# Nanobody substitutions at the interface with an EVE domain-containing protein

The target is an EVE domain-containing protein: MTTIDVMTTADNSASSAAHRYWLMKSEPDECSIDDALAASGATVPWTGVRNYQARNFMRDEMRIGDGVLFYHSSCPEPGIAGIAEVASGTRTDPTQFDPQSPYVDPKSSPDKPRWLLLDVKALRKTRLLSLGELREHAELANLKVLQRGNRLSITEVDKVDWDCILNLLA

The starting binder is a nanobody, numbered sequentially along its chain: QVQLQESGGGLVQPGGSLRLSCIASGRNISDSNFGWFRQVPGKERTFVSGIRDDGDETYYVNSVKGRFTISRDRAKNTVYLQMNSLKPEDTAVYYCAAFRPPSPKGYWGQGTQVTVSS

The predicted pose of the binder on its target:
């Protein structure tokens, strides 16, 4: 995928934003890159987000076509396991209203839902670029997933880091 | 793997109190959301109380508000449910759950029995 930072067409009013890039954590016992690729249309609904900052990224900043690093977390070999893309805008996450779901939120209502989901389309499985290997690359020192104390399941990835990671995955 | 272990259940008279504990082990899941659920035999397991990782916001089903308090100790990887003013209808097996997105299943404990009777 090519990043287009300069869009020089005659229509500058509506269209010139470059795609952004994200890292999204998934526990592979729950949804691995292989599970996502096997889903209908290779697309999974990203349910269960219950962090306001992550919800706000999905609502306000993530756009269809943004690049996604599919990151396996909370597993023996954590790391980047695939490439995906944002495949939809947000919609209400129905698990917040199900009293049998671990994601239920009794403070939320259908009139003013607190939690959203969007769809993520898996594009390909990669070799595992492990957390350990990521830490060995000084040029990735600012990658949010490597920062001490960062617990967010969705973080933004700068274009420079995205390009670097794609080269390492080649 | 992540394991959750509940404790603190037992027999108590109406109006009494119990404190349940849920200790998580296996991996550091201090950044997880946690919930307590309860199940009466022959019924589906239903939500009682939860605590979110983000700011430790707490939630309660209406029937326990003001009587139950959920809290967490991140250093001990433990979640608590303080149950006061217990009623016979609080009798159930209580389960602890931990979850993070996109995790449709979550992690569940084995349960601890709470019995409220004269």
């Amino acid at each position: 995928m090519t990043t287009i930072d300069v869009m020089t067409t005659a229509d500058n009013s509506a269209s010139s934003a470059a795609h952004r890039y994200w890292l999204m954590k998934s526990e592979p016992d729950e949804c691995s890159i292989d599970d996502a690729l096997a889903a209908s249309g290779a697309t999974v609904p990203w349910t269960g987000v219950r962090n306001y900052q992550a919800r706000n990224f999905m609502r306000d900043e993530m756009r269809i076509g943004d690049g996604v690093l599919f990151y396996h977390s909370s597993c023996p070999e954590p790391g980047i396991a695939g490439i995906a893309e944002v495949a939809s805008g947000t919609r209400t996450d129905p698990t917040q209203f199900d009293p049998q779901s671990p994601y239920v939120d009794p403070k939320s209502s259908p009139d003013k839902p607190r939690w959203l989901l969007l769809d993520v389309k898996a594009l390909r499985k990669t070799r595992l670029l492990s957390l350990g290997e990521l830490r060995e690359h000084a040029e990735l020192a600012n990658l949010k997933v490597l920062q001490r104390g960062n617990r967010l399941s969705i973080t933004e990835v700068d274009k420079v880091d995205w390009d670097c990671i794609l080269n390492l995955l080649a | 793997q992540v394991q959750l272990q509940e404790s603190g259940g037992g027999l108590v008279q109406p109006g009494g109190s119990l404190r349940l504990s849920c200790i998580a082990s296996g991996r550091n899941i201090s950044d997880s959301n946690f919930g307590w659920f309860r199940q009466v035999p022959g019924k589906e397991r239903t939500f009682v109380s939860g605590i979110r990782d983000d700011g430790d916001e707490t939630y309660y089903v209406n029937s326990v508000k003001g009587r139950f308090t959920i809290s967490r100790d991140r250093a001990k990887n433990t979640v608590y449910l303080q149950m006061n003013s217990l009623k016979p209808e609080d009798t159930a097996v209580y389960y602890c759950a931990a979850f993070r997105p996109p995790s449709p299943k979550g992690y569940w404990g084995q349960g601890t029995q709470v019995t409220v009777s004269s």

All structures and effects described here, whether gains, losses or no change, are computed rather than measured.

## CDR3 and CDR2 contacts

Trial 1 makes F99G in the binder's CDR3, and the modelled interface improves greatly. The phenylalanine lies against target P102 and Y103, whereas glycine only grazes Y103. Elsewhere, binder N33 gains contact with target R50, and binder P102 with target V44, suggesting that removing the ring lets the loops settle closer. This variant becomes the parent sequence.

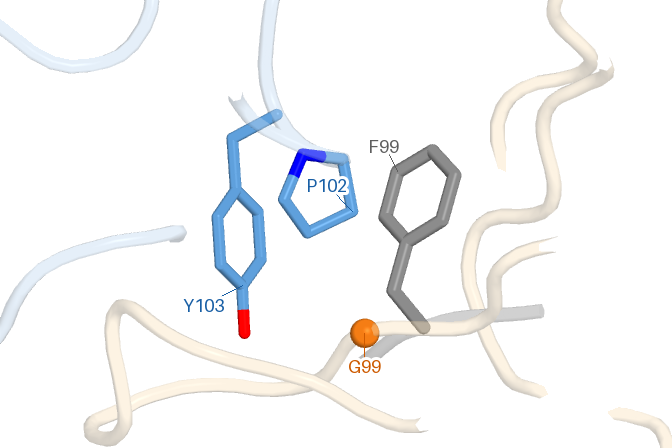
F99G beside target P102 and Y103, with the old side chain gray, the new residue orange and target residues blue. Dashes in these pictures mark polar contacts in a single prediction; a bond that most other predictions lack is treated as absent in the text.

Trial 2, D54N in CDR2, leaves predicted binding about the same. Both residues touch target N51 and hydrogen-bond to the backbone of target Y52, so the charge appears dispensable. Nearby, binder R52 loses contact with target W115 but bonds to the backbone of target V104. The parent sequence is unchanged.

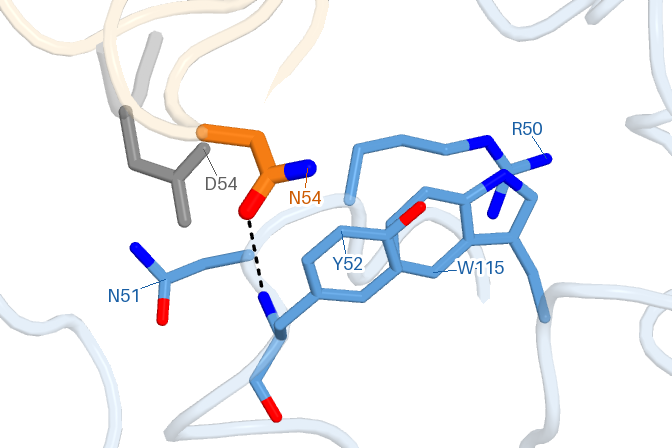
D54N with target R50, N51, Y52 and W115.

Trial 3 combines R52W, P102H and Y107K, giving a poorer predicted binder that is not kept. Tryptophan reaches target Y103, V104 and D105 but loses the arginine's hydrogen bond to the target R50 backbone. Histidine bonds to target S26 but gives up target V44, while lysine exchanges a hydrogen bond to target E27 for salt bridges with D29 and E30. The decline cannot be assigned to any one substitution.

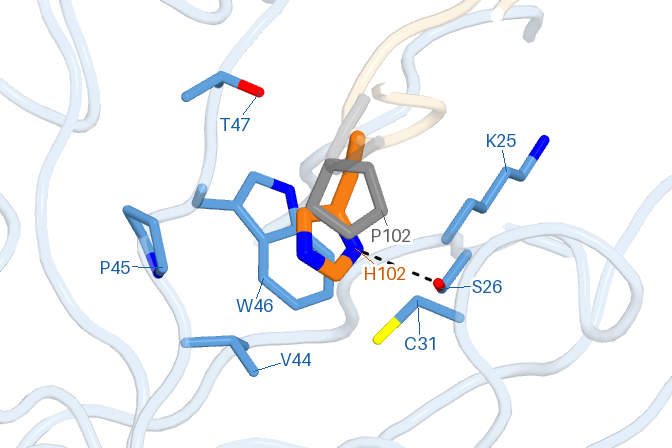
P102H among target S26, C31, V44, W46 and T47.

In trial 4, P102M alone is computed to be favorable. Methionine retains the proline's contacts with target S26, C31, V44 and W46, adds target P45, and forms a main-chain hydrogen bond with target T47. Its long, flexible side chain probably fills this largely nonpolar patch more completely. M102 joins the parent sequence.

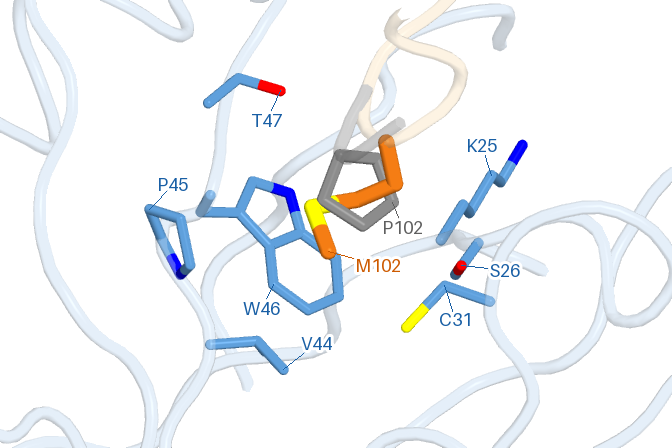
P102M among target S26, C31, V44, P45, W46 and T47.

Trial 5 introduces S30Y, D54P and G99S, which together are predicted to impair binding. Tyrosine meets target R151 as binder D31 loses it, and proline lacks the aspartate's hydrogen bond to the target Y52 backbone. Serine restores packing against target P102 and Y103 and bonds to the backbone of the former, although trial 1 shows that more contact here need not help. The effects cannot be separated, and the set is dropped.

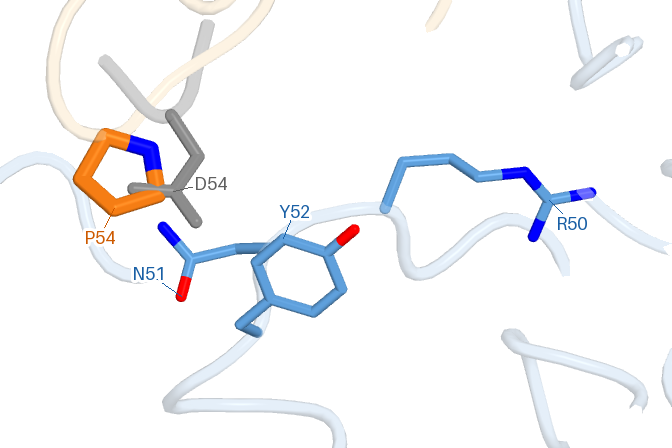
D54P beside target R50, N51 and Y52.

## Around target E27, E30 and Y103

With S103W in trial 6, the nanobody is expected to be a much weaker binder. Serine hydrogen-bonds to target E30 through its side chain and to target Y103 through its backbone. The variant cannot be placed reliably on the target, so its contacts are unknown, but the indole is plausibly too large for this polar site. The parent sequence keeps S103.

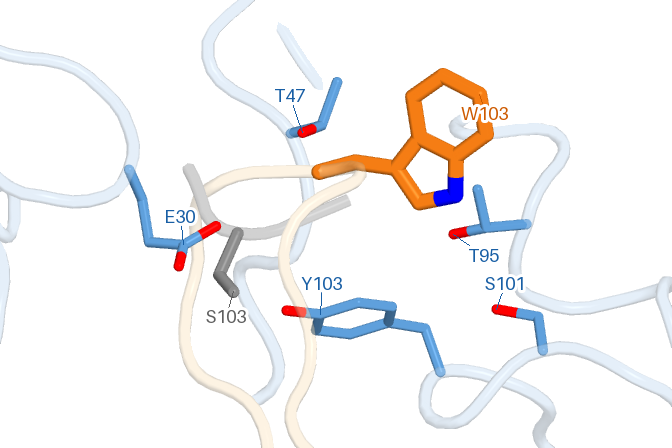
S103W laid onto the parent's pose, with target E30, T47 and Y103.

Trial 7 tests G106F, which is computed to be strongly unfavorable and is discarded. The glycine makes only glancing contact with target P102 and Y103, and the phenylalanine variant yields no dependable binding arrangement. A position with little contact may still have no room for a ring, or may need glycine's backbone freedom.

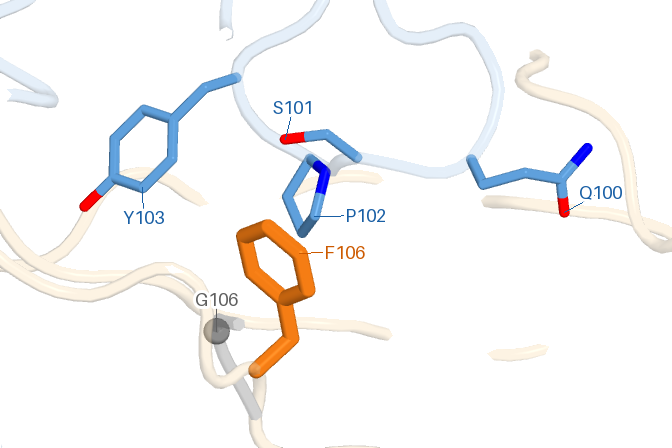
G106F near target Q100, S101, P102 and Y103.

Trial 8 makes G106P at the same position, and the modelled interface deteriorates sharply. Proline rests against target P102, but the framework contacts shift: binder E44 loses target Q100, and binder F47 loses its main-chain bond to target P99. New contacts, including a bond from the binder R45 backbone to target Q100, apparently do not compensate. G106 stays.

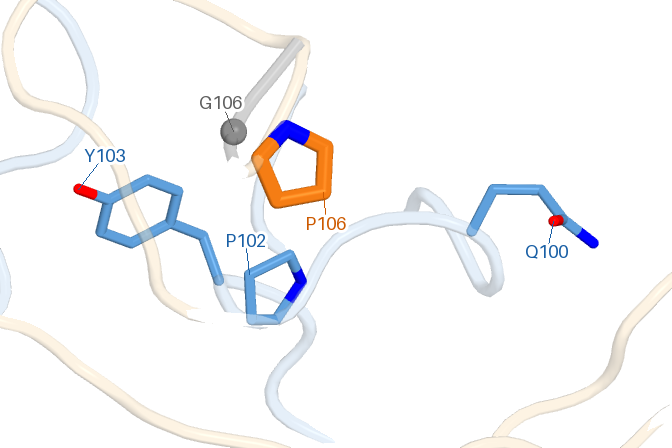
G106P beside target Q100, P102 and Y103.

Trial 9, R100N, gives a far poorer predicted binder. Arginine forms a salt bridge with target E27 and a hydrogen bond with target S74. The shorter, neutral asparagine still bonds to E27 but loses both the charge pairing and S74, and binder R27 loses interactions with target D29, S74 and C75. Length and positive charge both seem useful at binder position 100, and the substitution is rejected.

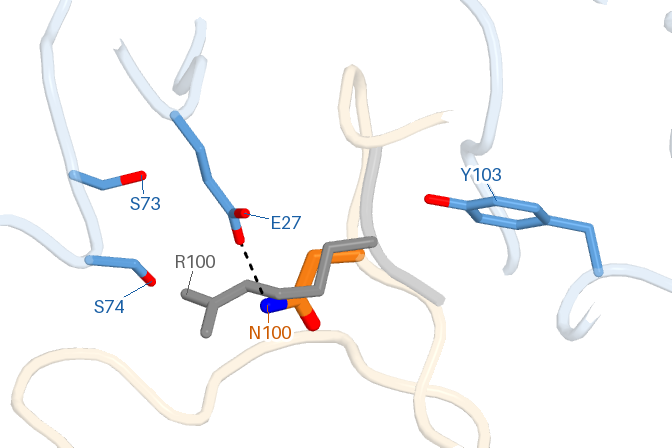
R100N with target E27, S73, S74 and Y103.

Trial 10 combines N33I, Y59T and R100K, which together are predicted to improve binding. Isoleucine sits against target R50 and Y103, where asparagine only brushed R50. Threonine contacts target K107 in place of the tyrosine's contact with target P106. Lysine preserves the salt bridge to target E27 and the bond to target S74, consistent with the need for a long cation. Added nonpolar packing at binder position 33 may explain the gain, but no variant isolates it. All three substitutions enter the parent sequence.

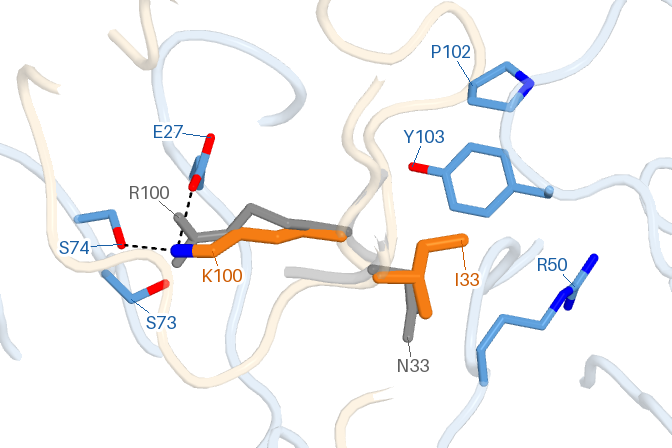
R100K and N33I with target E27, R50, S74, P102 and Y103.

## The CDR2 aspartates and the CDR3 loop

In trial 11, D53S, D54S and S103G are jointly computed to be highly unfavorable. Neither new serine holds a stable contact, so the salt bridge to target R151 and the interactions with target N51 and Y52 disappear. Glycine keeps the backbone bond to target Y103 but has no hydroxyl for target E30. Because these polar contacts go together, their individual weights are unknown. None of the substitutions is retained.

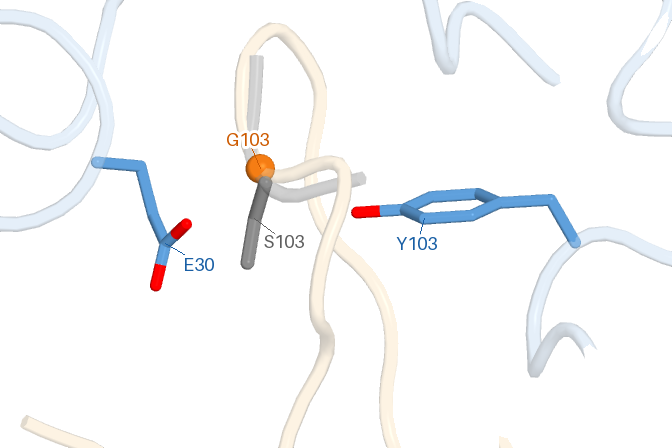
S103G beside target E30 and Y103.

Trial 12 introduces G106V, and the variant is expected to be a far weaker binder. Valine presses against target P102, while binder F37 shifts from target V104 to Q100 and binder S30 loses its packing with target R151. The branched side chain may alter how the whole nanobody sits. The parent sequence stands.

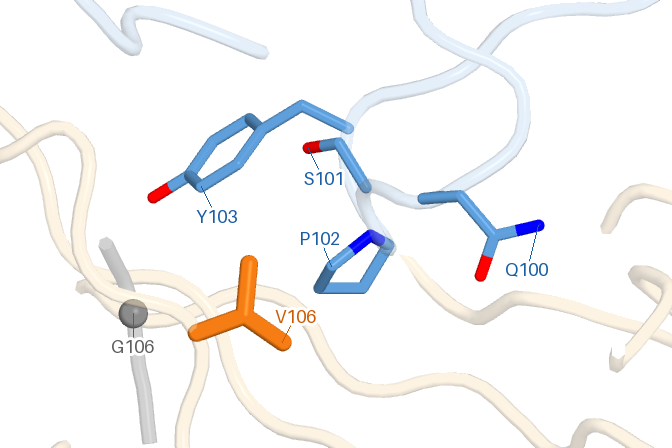
G106V near target Q100, S101, P102 and Y103.

Trial 13 applies G106P to the current parent sequence, where it is again predicted to impair binding severely and is not kept. Proline and binder A97 both gain contact with target P102, but binder F37 loses target V104, and binder R52 loses its bond to the target R50 backbone. Aromatic, branched and cyclic replacements all fare badly, pointing to a need for glycine's small size or flexibility.

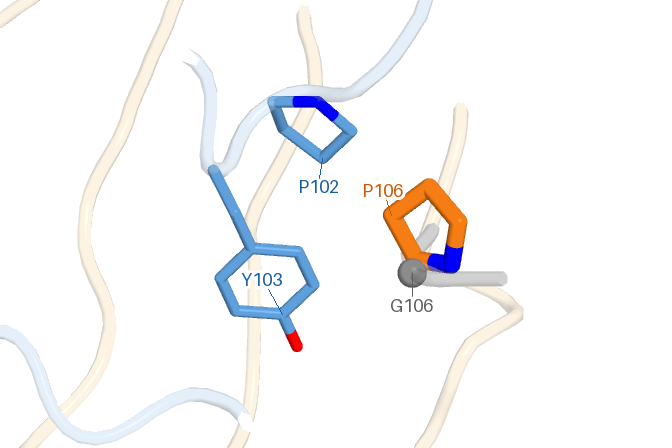
G106P with target P102 and Y103.

Trial 14 brings together D53T, P101I and S103K, and the modelled interface deteriorates. Threonine forfeits the salt bridge to target R151, and isoleucine contacts target W46 and V49 rather than G48 and V49. Lysine touches target E30, but despite their opposite charges it forms no salt bridge to replace the serine's hydrogen bond. Any of these changes could contribute, and all are set aside.

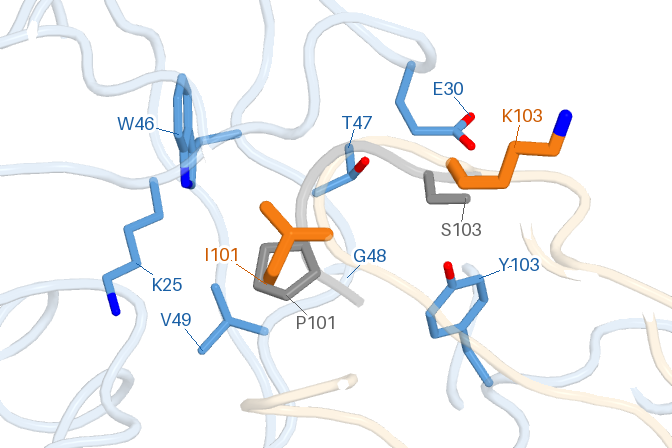
P101I and S103K with target E30, W46, G48, V49 and Y103.

Trial 15, P101G, produces a poorer predicted binder. Glycine gains a backbone bond to target Y103 but gives up the proline's packing against target G48 and V49. Its neighbors also rearrange: binder K100 loses its salt bridge to target E27, and the binder M102 backbone bonds to target S26 and E27 instead of T47. Proline probably helps hold the loop in register, and it is retained.

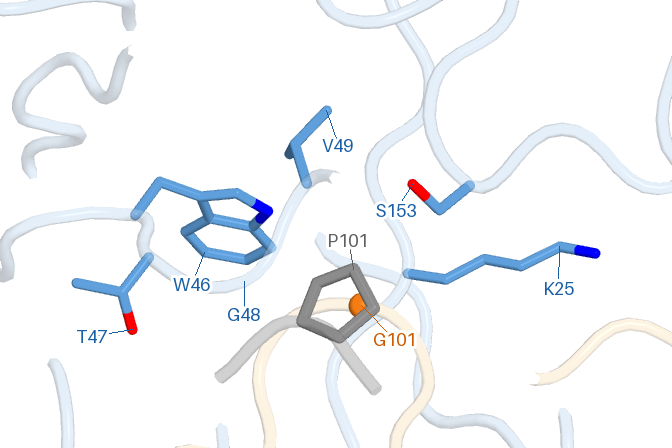
P101G near target W46, T47, G48 and V49.

## CDR1 near target S74

In trial 16, R27L is computed to be roughly neutral. Arginine touches target S74 and bonds to its backbone, whereas leucine makes no lasting target contact. Binder E57 also loses a hydrogen bond to target Y52. These interactions appear to contribute little, and the parent sequence remains as it is.

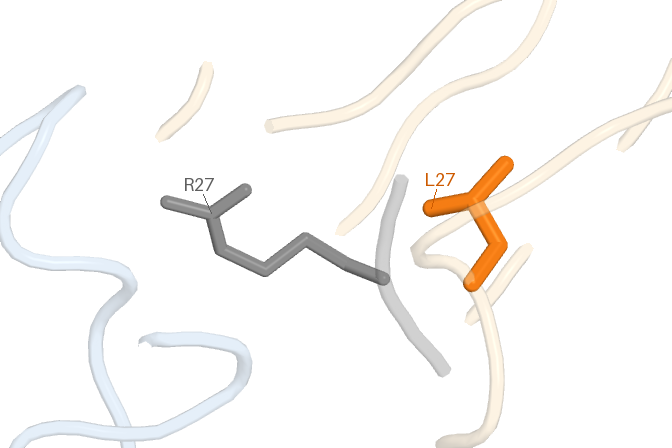
R27L with the earlier binder laid onto the new pose and no target residue close enough to draw.

## The interface as a whole

The best design comes from trial 10 and carries N33I, Y59T, F99G, R100K and P102M. It is expected to be a much stronger binder than the starting nanobody, and its interface is predicted with confidence.

Its sequence is: QVQLQESGGGLVQPGGSLRLSCIASGRNISDSIFGWFRQVPGKERTFVSGIRDDGDETTYVNSVKGRFTISRDRAKNTVYLQMNSLKPEDTAVYYCAAGKPMSPKGYWGQGTQVTVSS

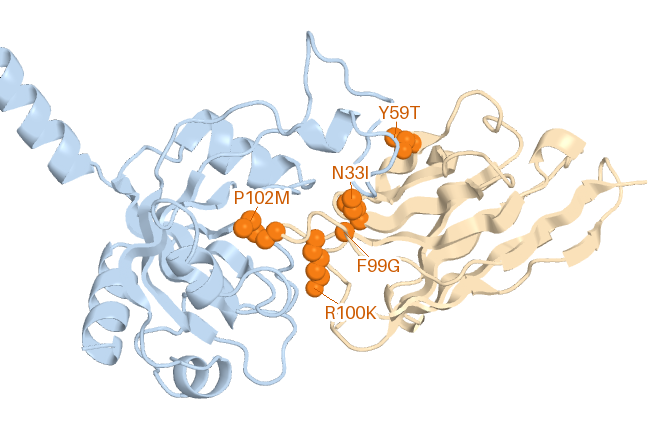
The final complex, with the target pale blue, the binder pale orange and side chains that differ from the start as orange spheres.

The predictions favor a closely fitted CDR3. At binder position 100 they prefer lysine or arginine, reaching target E27 and S74. They also favor proline at 101 against target G48 and V49, methionine at 102 in the patch formed by target C31, V44, P45 and W46, and a small hydrogen-bonding serine at 103 facing target E30. Glycine is preferred at binder positions 99 and 106, both close to target P102 and Y103.

Around this loop, the favored design places binder I33 against target R50 and Y103, pairs binder D53 with target R151, and bonds binder R52 to the target R50 backbone, although these positions were varied only in combinations. Either aspartate or asparagine suits binder position 54, and the arginine at 27 appears dispensable. Binder F37, F47 and W108 cover target P102, V104 and P106, and binder E57 pairs with target K107 and R114, but none of these was varied.

The predictions disfavor bulk at binder positions 99 and 103, replacing glycine at 106, a short neutral residue at 100, and glycine in place of proline at 101.